The target was a four-helix bundle protein from the Patescibacteria group, with the sequence: MAESYKNLKIWNDSINLTVDIYSLTKKFPKDEIFGTVSQLRRAVVSISSNIAEGSSRPSKKDYTRFIDISIGSLHEVENLLEITYKLEYISKNDYVKLMGDIQKLGVSIGGFRKYLMKP

The starting binder was a 124-residue nanobody, with the sequence: QVQLQESGGGLVQAGGSLRLSCAASGRTSGIFLMGWFRQAPGKEREFVAAINLIDGDTYDADSVKGRFAISRDNAKNTVYLQMNSLKPEDTAVYYCAALADDRPGGRTTQKLYWGQGTQVTVSS

Here is the predicted structure of the unmutated complex.
Amino acid sequence: MAESYKNLKIWNDSINLTVDIYSLTKKFPKDEIFGTVSQLRRAVVSISSNIAEGSSRPSKKDYTRFIDISIGSLHEVENLLEITYKLEYISKNDYVKLMGDIQKLGVSIGGFRKYLMKP
Amino acid sequence: QVQLQESGGGLVQAGGSLRLSCAASGRTSGIFLMGWFRQAPGKEREFVAAINLIDGDTYDADSVKGRFAISRDNAKNTVYLQMNSLKPEDTAVYYCAALADDRPGGRTTQKLYWGQGTQVTVSS
Repeated sequence: MAESYKNLKIWNDSINLTVDIYSLTKKFPKDEIFGTVSQLRRAVVSISSNIAEGSSRPSKKDYTRFIDISIGSLHEVENLLEITYKLEYISKNDYVKLMGDIQKLGVSIGGFRKYLMKP
Repeated sequence: QVQLQESGGGLVQAGGSLRLSCAASGRTSGIFLMGWFRQAPGKEREFVAAINLIDGDTYDADSVKGRFAISRDNAKNTVYLQMNSLKPEDTAVYYCAALADDRPGGRTTQKLYWGQGTQVTVSS
């Protein structure tokens, strides 16, 4: 029962997004390793990390707190993708795909949060 | 706070070698990336090399590839820049940089720290 977070769609989708962000950021200018590369990678890892950590908590109320952190981290990824697209580090095709993936993940995490809030 | 202290700079003839050190002190537990930038007179600061302290991966600017190597000690609070086959265009102030996580509340916030710099002068 406890360690079943790997069966959650939101966790699996966040891992896939993380892999995609790591692949994307390998193409960024080398001097961005201290800038947008590190910021994007840390934000996207935080999404899945907080989904996993929250699952170990004994109450749905506690889990919801971690899910809210994941939502904030997803918004940070979205913001950084916008910045890096305007800096021309990302192709239009990659930007459109990833923004679509982020939107779908956001809807899914929101639905899971609503489930956790049920009496 | 994190403090960074560079050492090992100096005057060297072209073709020679120097080894720079950067020691981190203070709240170092969150540092995950360390590296070097340099700034020549009248030029912008430029990236030289970095090492990820979690997995050991290294990154080099094309201008120093094959000549400079970044490494770390086992304590993960000191990084080294081995500079070989030095050229006059390598003359610059070399700055250590560290990127650290600083997180109350579960979300990662990153902070960039700079050293004071150490002068490297390569004479022809």

The site lay on the target's helices. Target F34 was surrounded by binder L33, F37, A50, A97, L99 and L112, while binder F47, Y59 and D62 covered the neighboring target residues K30, D31 and I33. The binder's CDR3 loop reached on to target S38, Q39, R42 and beyond. Numbering is sequential along each chain and follows no antibody scheme.

All structures and binding outcomes were computed, and none was checked by experiment. Each design was made from the baseline, the best sequence up to that point.

## Design 1: R107Y

Binder R107, in CDR3, lay against target G72 and formed a salt bridge with target E76. The predicted outcome of R107Y was no real change in binding, so the baseline stood. The tyrosine gave up the salt bridge and rested on target I69 and G72, suggesting that the charge pair was dispensable or that the added packing offset its loss.

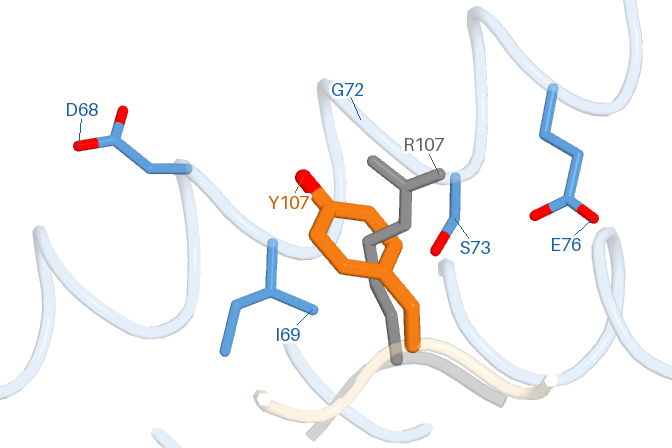
R107Y beside target I69, G72 and E76, with the old side chain gray, the new one orange and target residues blue. Dashes in these pictures mark polar contacts in a single prediction; the text goes by what most predictions agree on, which may be fewer bonds.

## Design 2: T108R

Binder T108, also in CDR3, packed against target R42. In the model, T108R pushed binding essentially nowhere, and it was not kept. The arginine only grazed target R42 and S46, so its extra length apparently found no useful partner.

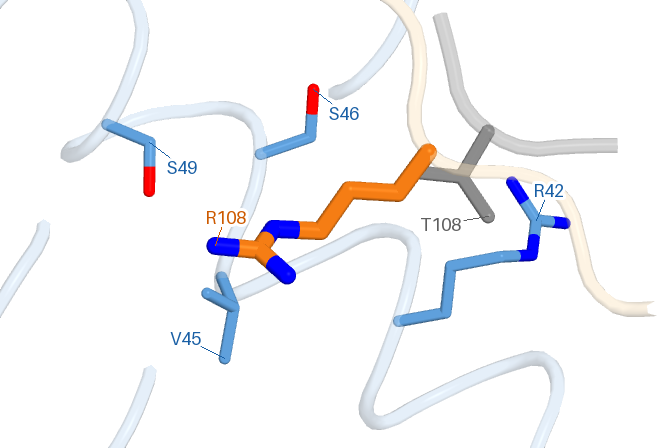
T108R with target R42, V45, S46 and S49.

## Design 3: D101Y/T109S

In CDR3, binder D101 formed a salt bridge with target R42, whereas T109 had no consistent contact. With D101Y/T109S, the binder was predicted to bind more avidly, and this became the baseline.

Y101 packed against target R42, and S109 brushed it. Binder R103 gained a salt bridge to target E53, and T108 a backbone hydrogen bond to target R42. Binder Q110 traded its hydrogen bond to the backbone of target S38 for one to the side chain and lost its packing on target Q39. The gain may have come from the loop settling differently, but neither mutation could be credited alone.

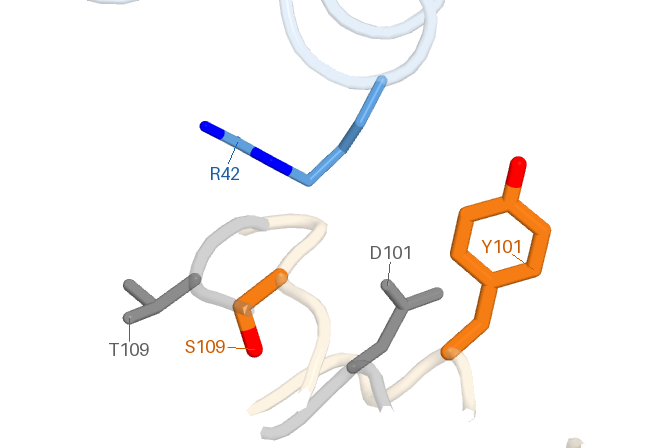
D101Y/T109S with target R42.

## Design 4: A97M

Binder A97, at the base of CDR3, touched target F34. For predicted binding, A97M was very harmful and was discarded. The variant could not be placed reliably on the target. Methionine probably filled space needed by the phenylalanine ring.

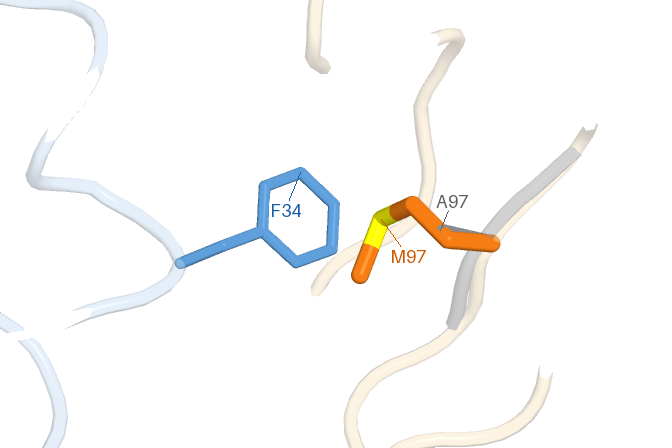
A97M laid onto the earlier design's pose, with target F34.

## Design 5: G35F/Y59G

Binder G35, in CDR1, made only glancing contact with target F34, and Y59, in CDR2, lay against target I33. The G35F/Y59G variant was predicted to engage the target far less strongly than the baseline and was dropped. No dependable bound arrangement emerged. Crowding of target F34, loss of cover for target I33, or both could have been responsible.

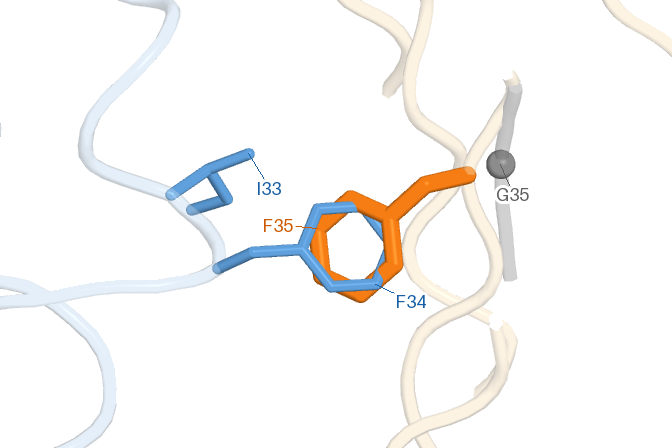
G35F laid onto the earlier design's pose, with target I33 and F34.

## Design 6: G56N/P104Y

Neither binder G56, in CDR2, nor P104, in CDR3, touched the target consistently. The computed consequence of G56N/P104Y was strengthened binding, and both mutations were carried forward.

The new residues made no lasting contact either. However, binder G106 gained a backbone hydrogen bond to target N50, while binder R107 and Q110 packed against target I69 and Q39, respectively. Replacing a rigid proline might have let CDR3 fit more closely, although a contribution from G56N could not be excluded.

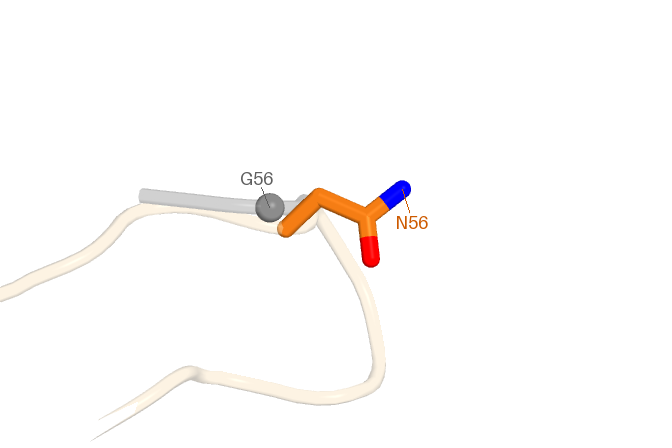
G56N, with no target residue near enough to draw.

## Design 7: G35F

Binder G35, at the edge of target F34, was now mutated alone. The predicted outcome of G35F was a large loss of binding, leaving the baseline unchanged. Again, no trustworthy complex was obtained. This mutation was thus damaging even with binder Y59 intact, probably because glycine's lack of a side chain left room for the target's ring.

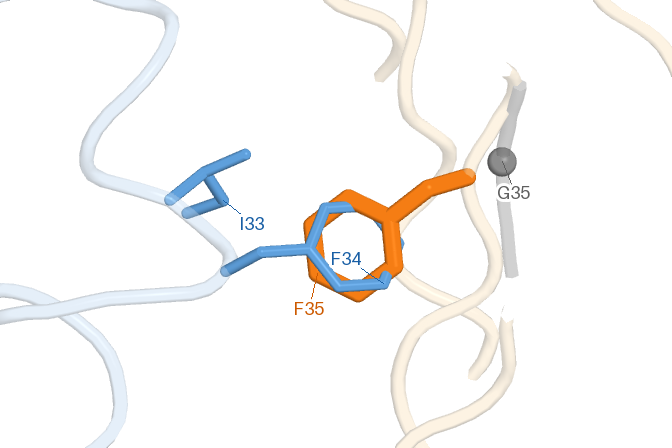
G35F superimposed on the earlier design's pose, near target I33 and F34.

## Design 8: L99V

Binder L99, in CDR3, packed against target F34. L99V pushed modelled binding sharply downward and was rejected. Valine still touched target F34, but binder Y101 lost its packing on target R42. Hydrophobicity alone was evidently insufficient, and the shorter, beta-branched side chain may have supported the pocket and adjoining loop less well.

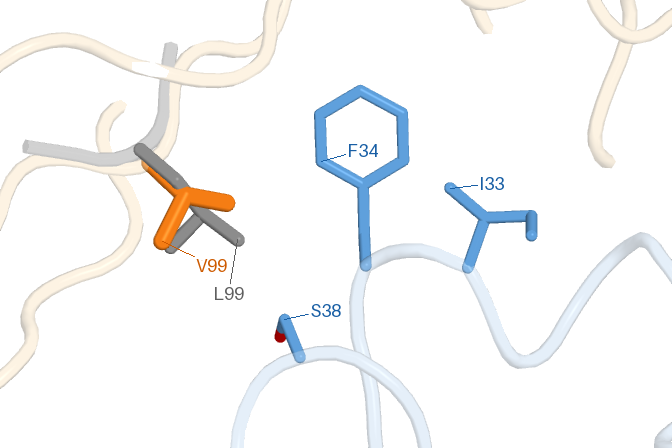
L99V with target I33, F34 and S38.

## Design 9: G35Y/Y59L

Binder G35 bordered target F34, and binder Y59 covered target I33. With G35Y/Y59L, the binder was expected to bind far less avidly, and the baseline was retained. Its position on the target was uncertain. The result fitted the idea that binder position 35 had no room for an aromatic ring, but left the effect of Y59L unresolved.

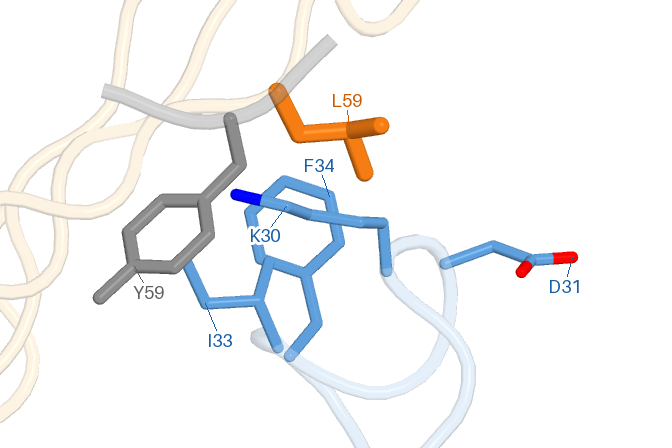
Y59L with target K30, D31, I33 and F34.

## Design 10: A50L/G106N

Binder A50, in CDR2, touched target F34, while G106, in CDR3, made a backbone hydrogen bond to target N50. For computed binding, A50L/G106N was severely harmful, and neither mutation was kept. There was no reliable complex to inspect. Both mutations enlarged small residues close to the target, so either might have obstructed the fit.

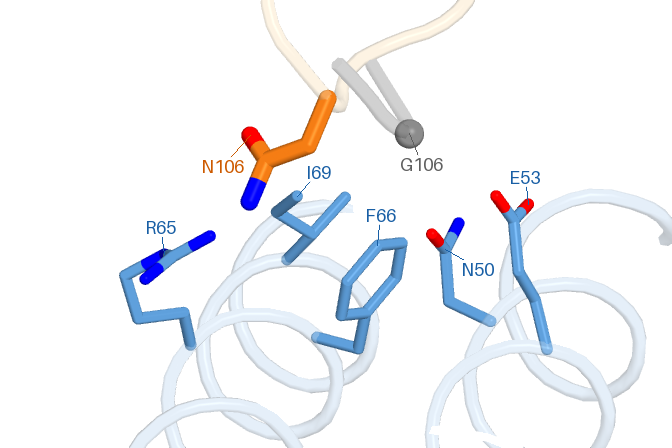
G106N laid onto the earlier design's pose, with target N50, E53, R65, F66 and I69.

## Design 11: D102N

Binder D102, in CDR3, had no persistent target contact. The D102N variant engaged the target more strongly than the baseline in the prediction, and replaced it. Asparagine likewise made no stable contact, so the contacts did not explain the gain. Removing a negative charge may have affected the loop indirectly.

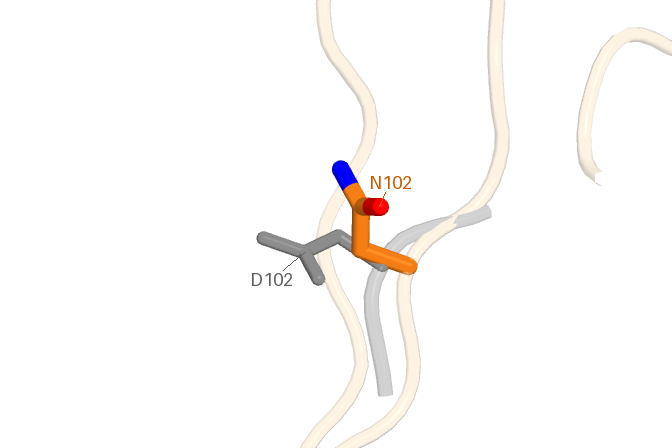
D102N, with no target residue close enough to show.

## Design 12: G106Q

Binder G106 held target N50 through a backbone hydrogen bond. The predicted consequence of G106Q was greatly weakened binding, and it was set aside. Glutamine packed against target F66 and I69, but the bond to N50 disappeared. Binder R103 also lost its salt bridge to target E53, and R107 its contact with target I69. Accommodating a side chain probably displaced this stretch of CDR3.

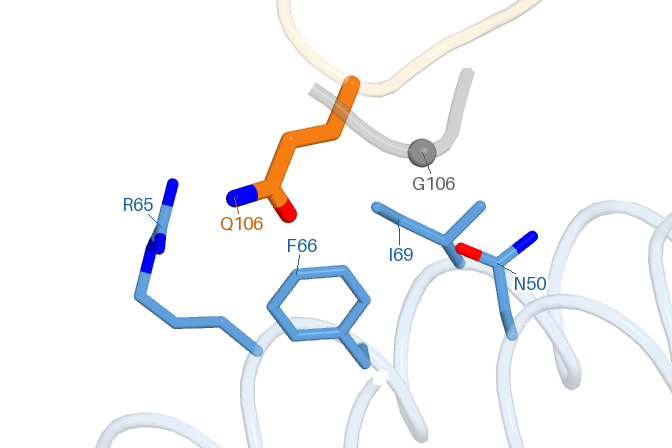
G106Q with target N50, R65, F66 and I69.

## Design 13: G106F/Q110L

Binder G106 bonded to target N50, while Q110, further along CDR3, hydrogen-bonded to target S38 and packed against target S38, Q39 and R42. The modelled outcome of G106F/Q110L was a loss of binding, so the baseline stayed.

F106 lay against target R65, F66 and I69, and L110 kept the glutamine's packing partners, but both hydrogen bonds were gone. Binder T108 lost a hydrogen bond to target R42, and binder F32 and F47 lost contact with target S38 and I33, respectively. Added hydrophobic surface apparently failed to repay these losses, although the two mutations' shares were unknown.

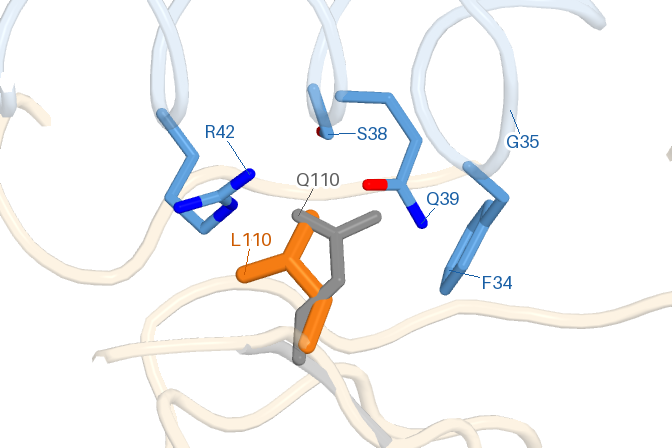
Q110L with target F34, G35, S38, Q39 and R42.

## Design 14: L99Q/G106N

Binder L99 lined the pocket for target F34, and the G106 backbone met target N50. L99Q/G106N drove predicted binding far downward and was not adopted.

Q99 still packed on target F34 and added hydrogen bonds to its backbone and to target S38. N106 touched target F66 and I69 instead of N50. Binder Q110 gained a bond to the target S38 backbone but left target Q39, and T108 lost a bond to target R42. The new hydrogen bonds may have been outweighed by a polar group in a nonpolar pocket, by the loss of glycine, or by both.

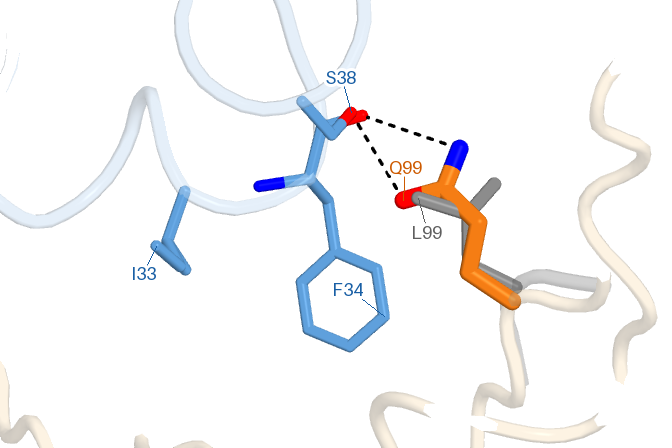
L99Q with target I33, F34 and S38.

## Design 15: L33P/T108I

Binder L33, in CDR1, touched target I33 and F34. Binder T108 packed against target R42 and hydrogen-bonded to it through both backbone and side chain. With L33P/T108I, the binder was predicted to bind much less avidly, and the pair was discarded.

P33 kept the same partners, while I108 touched target R42 and S46 without either hydrogen bond. Binder F47 lost its packing on target I33 and F34, and binder F32 on target S38. A new salt bridge from binder D60 to target K30 and a hydrogen bond from Q110 to target R42 did not compensate. Proline might have distorted the pocket, or the threonine's bonds might have been missed.

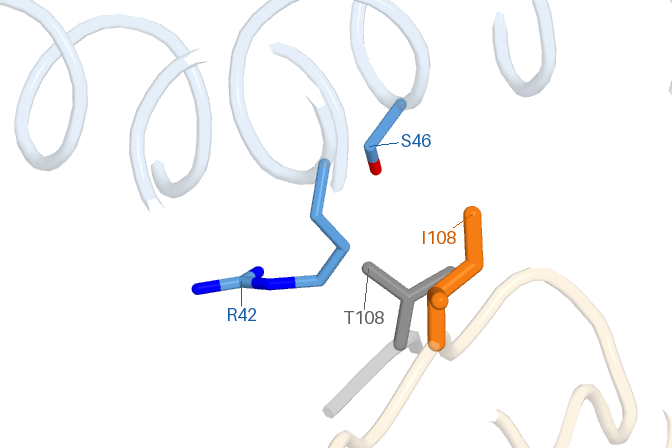
T108I with target R42 and S46.

## Design 16: Y101N

Binder Y101 rested against target R42. For predicted binding, Y101N was inconsequential, and the baseline kept its tyrosine. Asparagine scarcely reached target R42, binder T108 lost both hydrogen bonds to that residue, and binder F32 left target S38. Neither the aromatic ring nor those bonds therefore seemed essential, which cautioned against blaming design 15 on the lost hydrogen bonds alone.

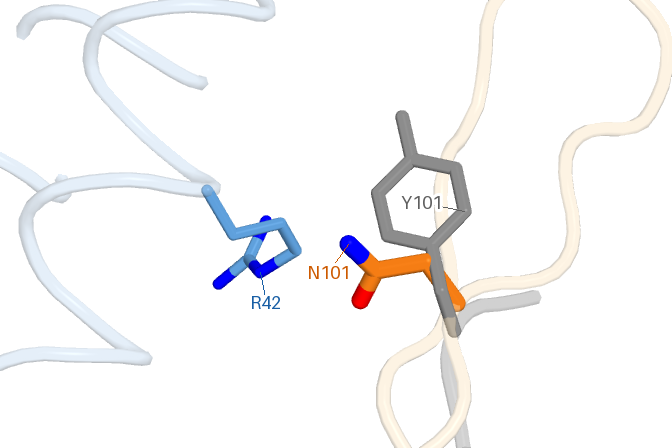
Y101N with target R42.

## Design 17: G106R

Binder G106, with its backbone bond to target N50, was changed to arginine. In the model, the G106R variant engaged the target far less strongly than the baseline and was rejected.

Arginine touched target I69 but placed its positive charge near target R65. The bond to target N50 was lost, along with binder R103's salt bridge to target E53 and T108's packing and side-chain bond to target R42. Repulsion may have contributed, but neutral glutamine had also fared badly, pointing to the loss of glycine as the shared cause.

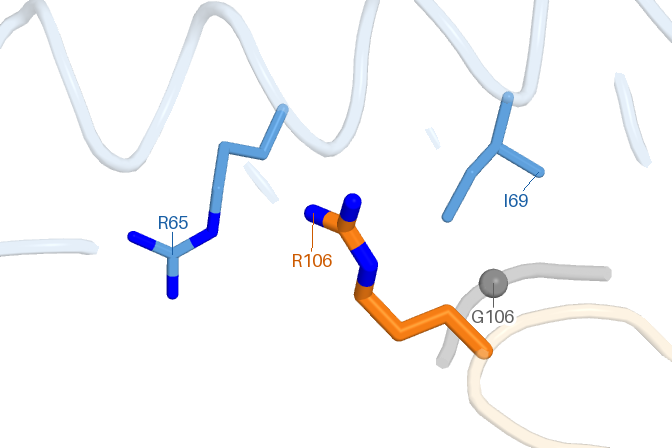
G106R with target R65 and I69, showing the old binder laid onto the new pose.

## Design 18: L112N

Binder L112, near the end of CDR3, packed against target F34. The computed consequence of L112N was much weaker binding, and leucine was retained. Asparagine made no sustained target contact. Binder D60 gained a salt bridge to target K30, while T108 lost a hydrogen bond to target R42. The polar replacement probably removed one hydrophobic wall of the pocket.

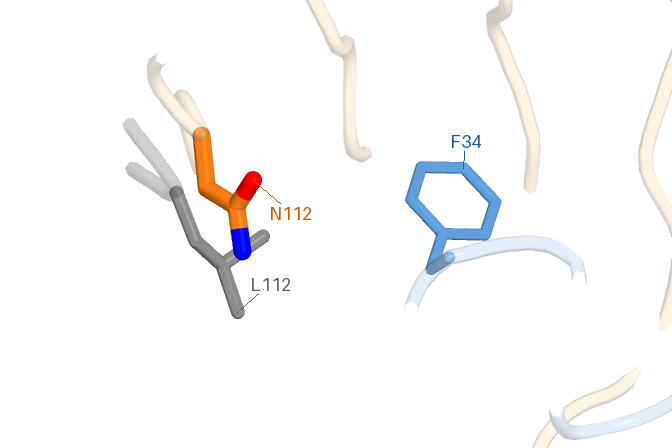
L112N with target F34.

## The resulting binder

The best overall was design 11, which carried G56N/D101Y/D102N/P104Y/T109S. It had a confidently modelled interface and was predicted to bind far better than the starting nanobody.

Its sequence was: QVQLQESGGGLVQAGGSLRLSCAASGRTSGIFLMGWFRQAPGKEREFVAAINLIDNDTYDADSVKGRFAISRDNAKNTVYLQMNSLKPEDTAVYYCAALAYNRYGGRTSQKLYWGQGTQVTVSS

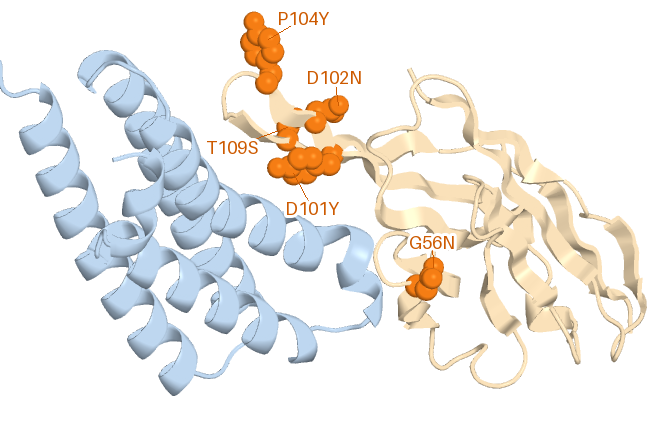
The whole final complex, with the target pale blue, the binder pale orange and side chains that differ from the start as orange spheres.

## What the target asked of a binder

Above all, the predictions favored a closely fitted hydrophobic pocket for target F34. On the binder, this meant leucines at 99 and 112, with small residues, G35 and A97, leaving room for the ring. Binder L33, F37, F47 and A50 completed the pocket, Y59 covered target I33, and D62 paired with target K30, although none of these was tested alone.

The predictions also favored a CDR3 lying close along the helices, with glycine at 106 bonding through its backbone to target N50. Around it, binder R103 paired with target E53, and the polar T108 and Q110 met target R42 and S38. Binder positions 101, 107 and 108 each tolerated a substitution. The gains came mostly from mutations at positions with little direct contact, suggesting that loop shape mattered.

The changes to avoid, by these predictions, were added bulk at binder 35 or 97, a shorter or polar replacement for the pocket leucines, and a side chain at 106, even one that made new contacts.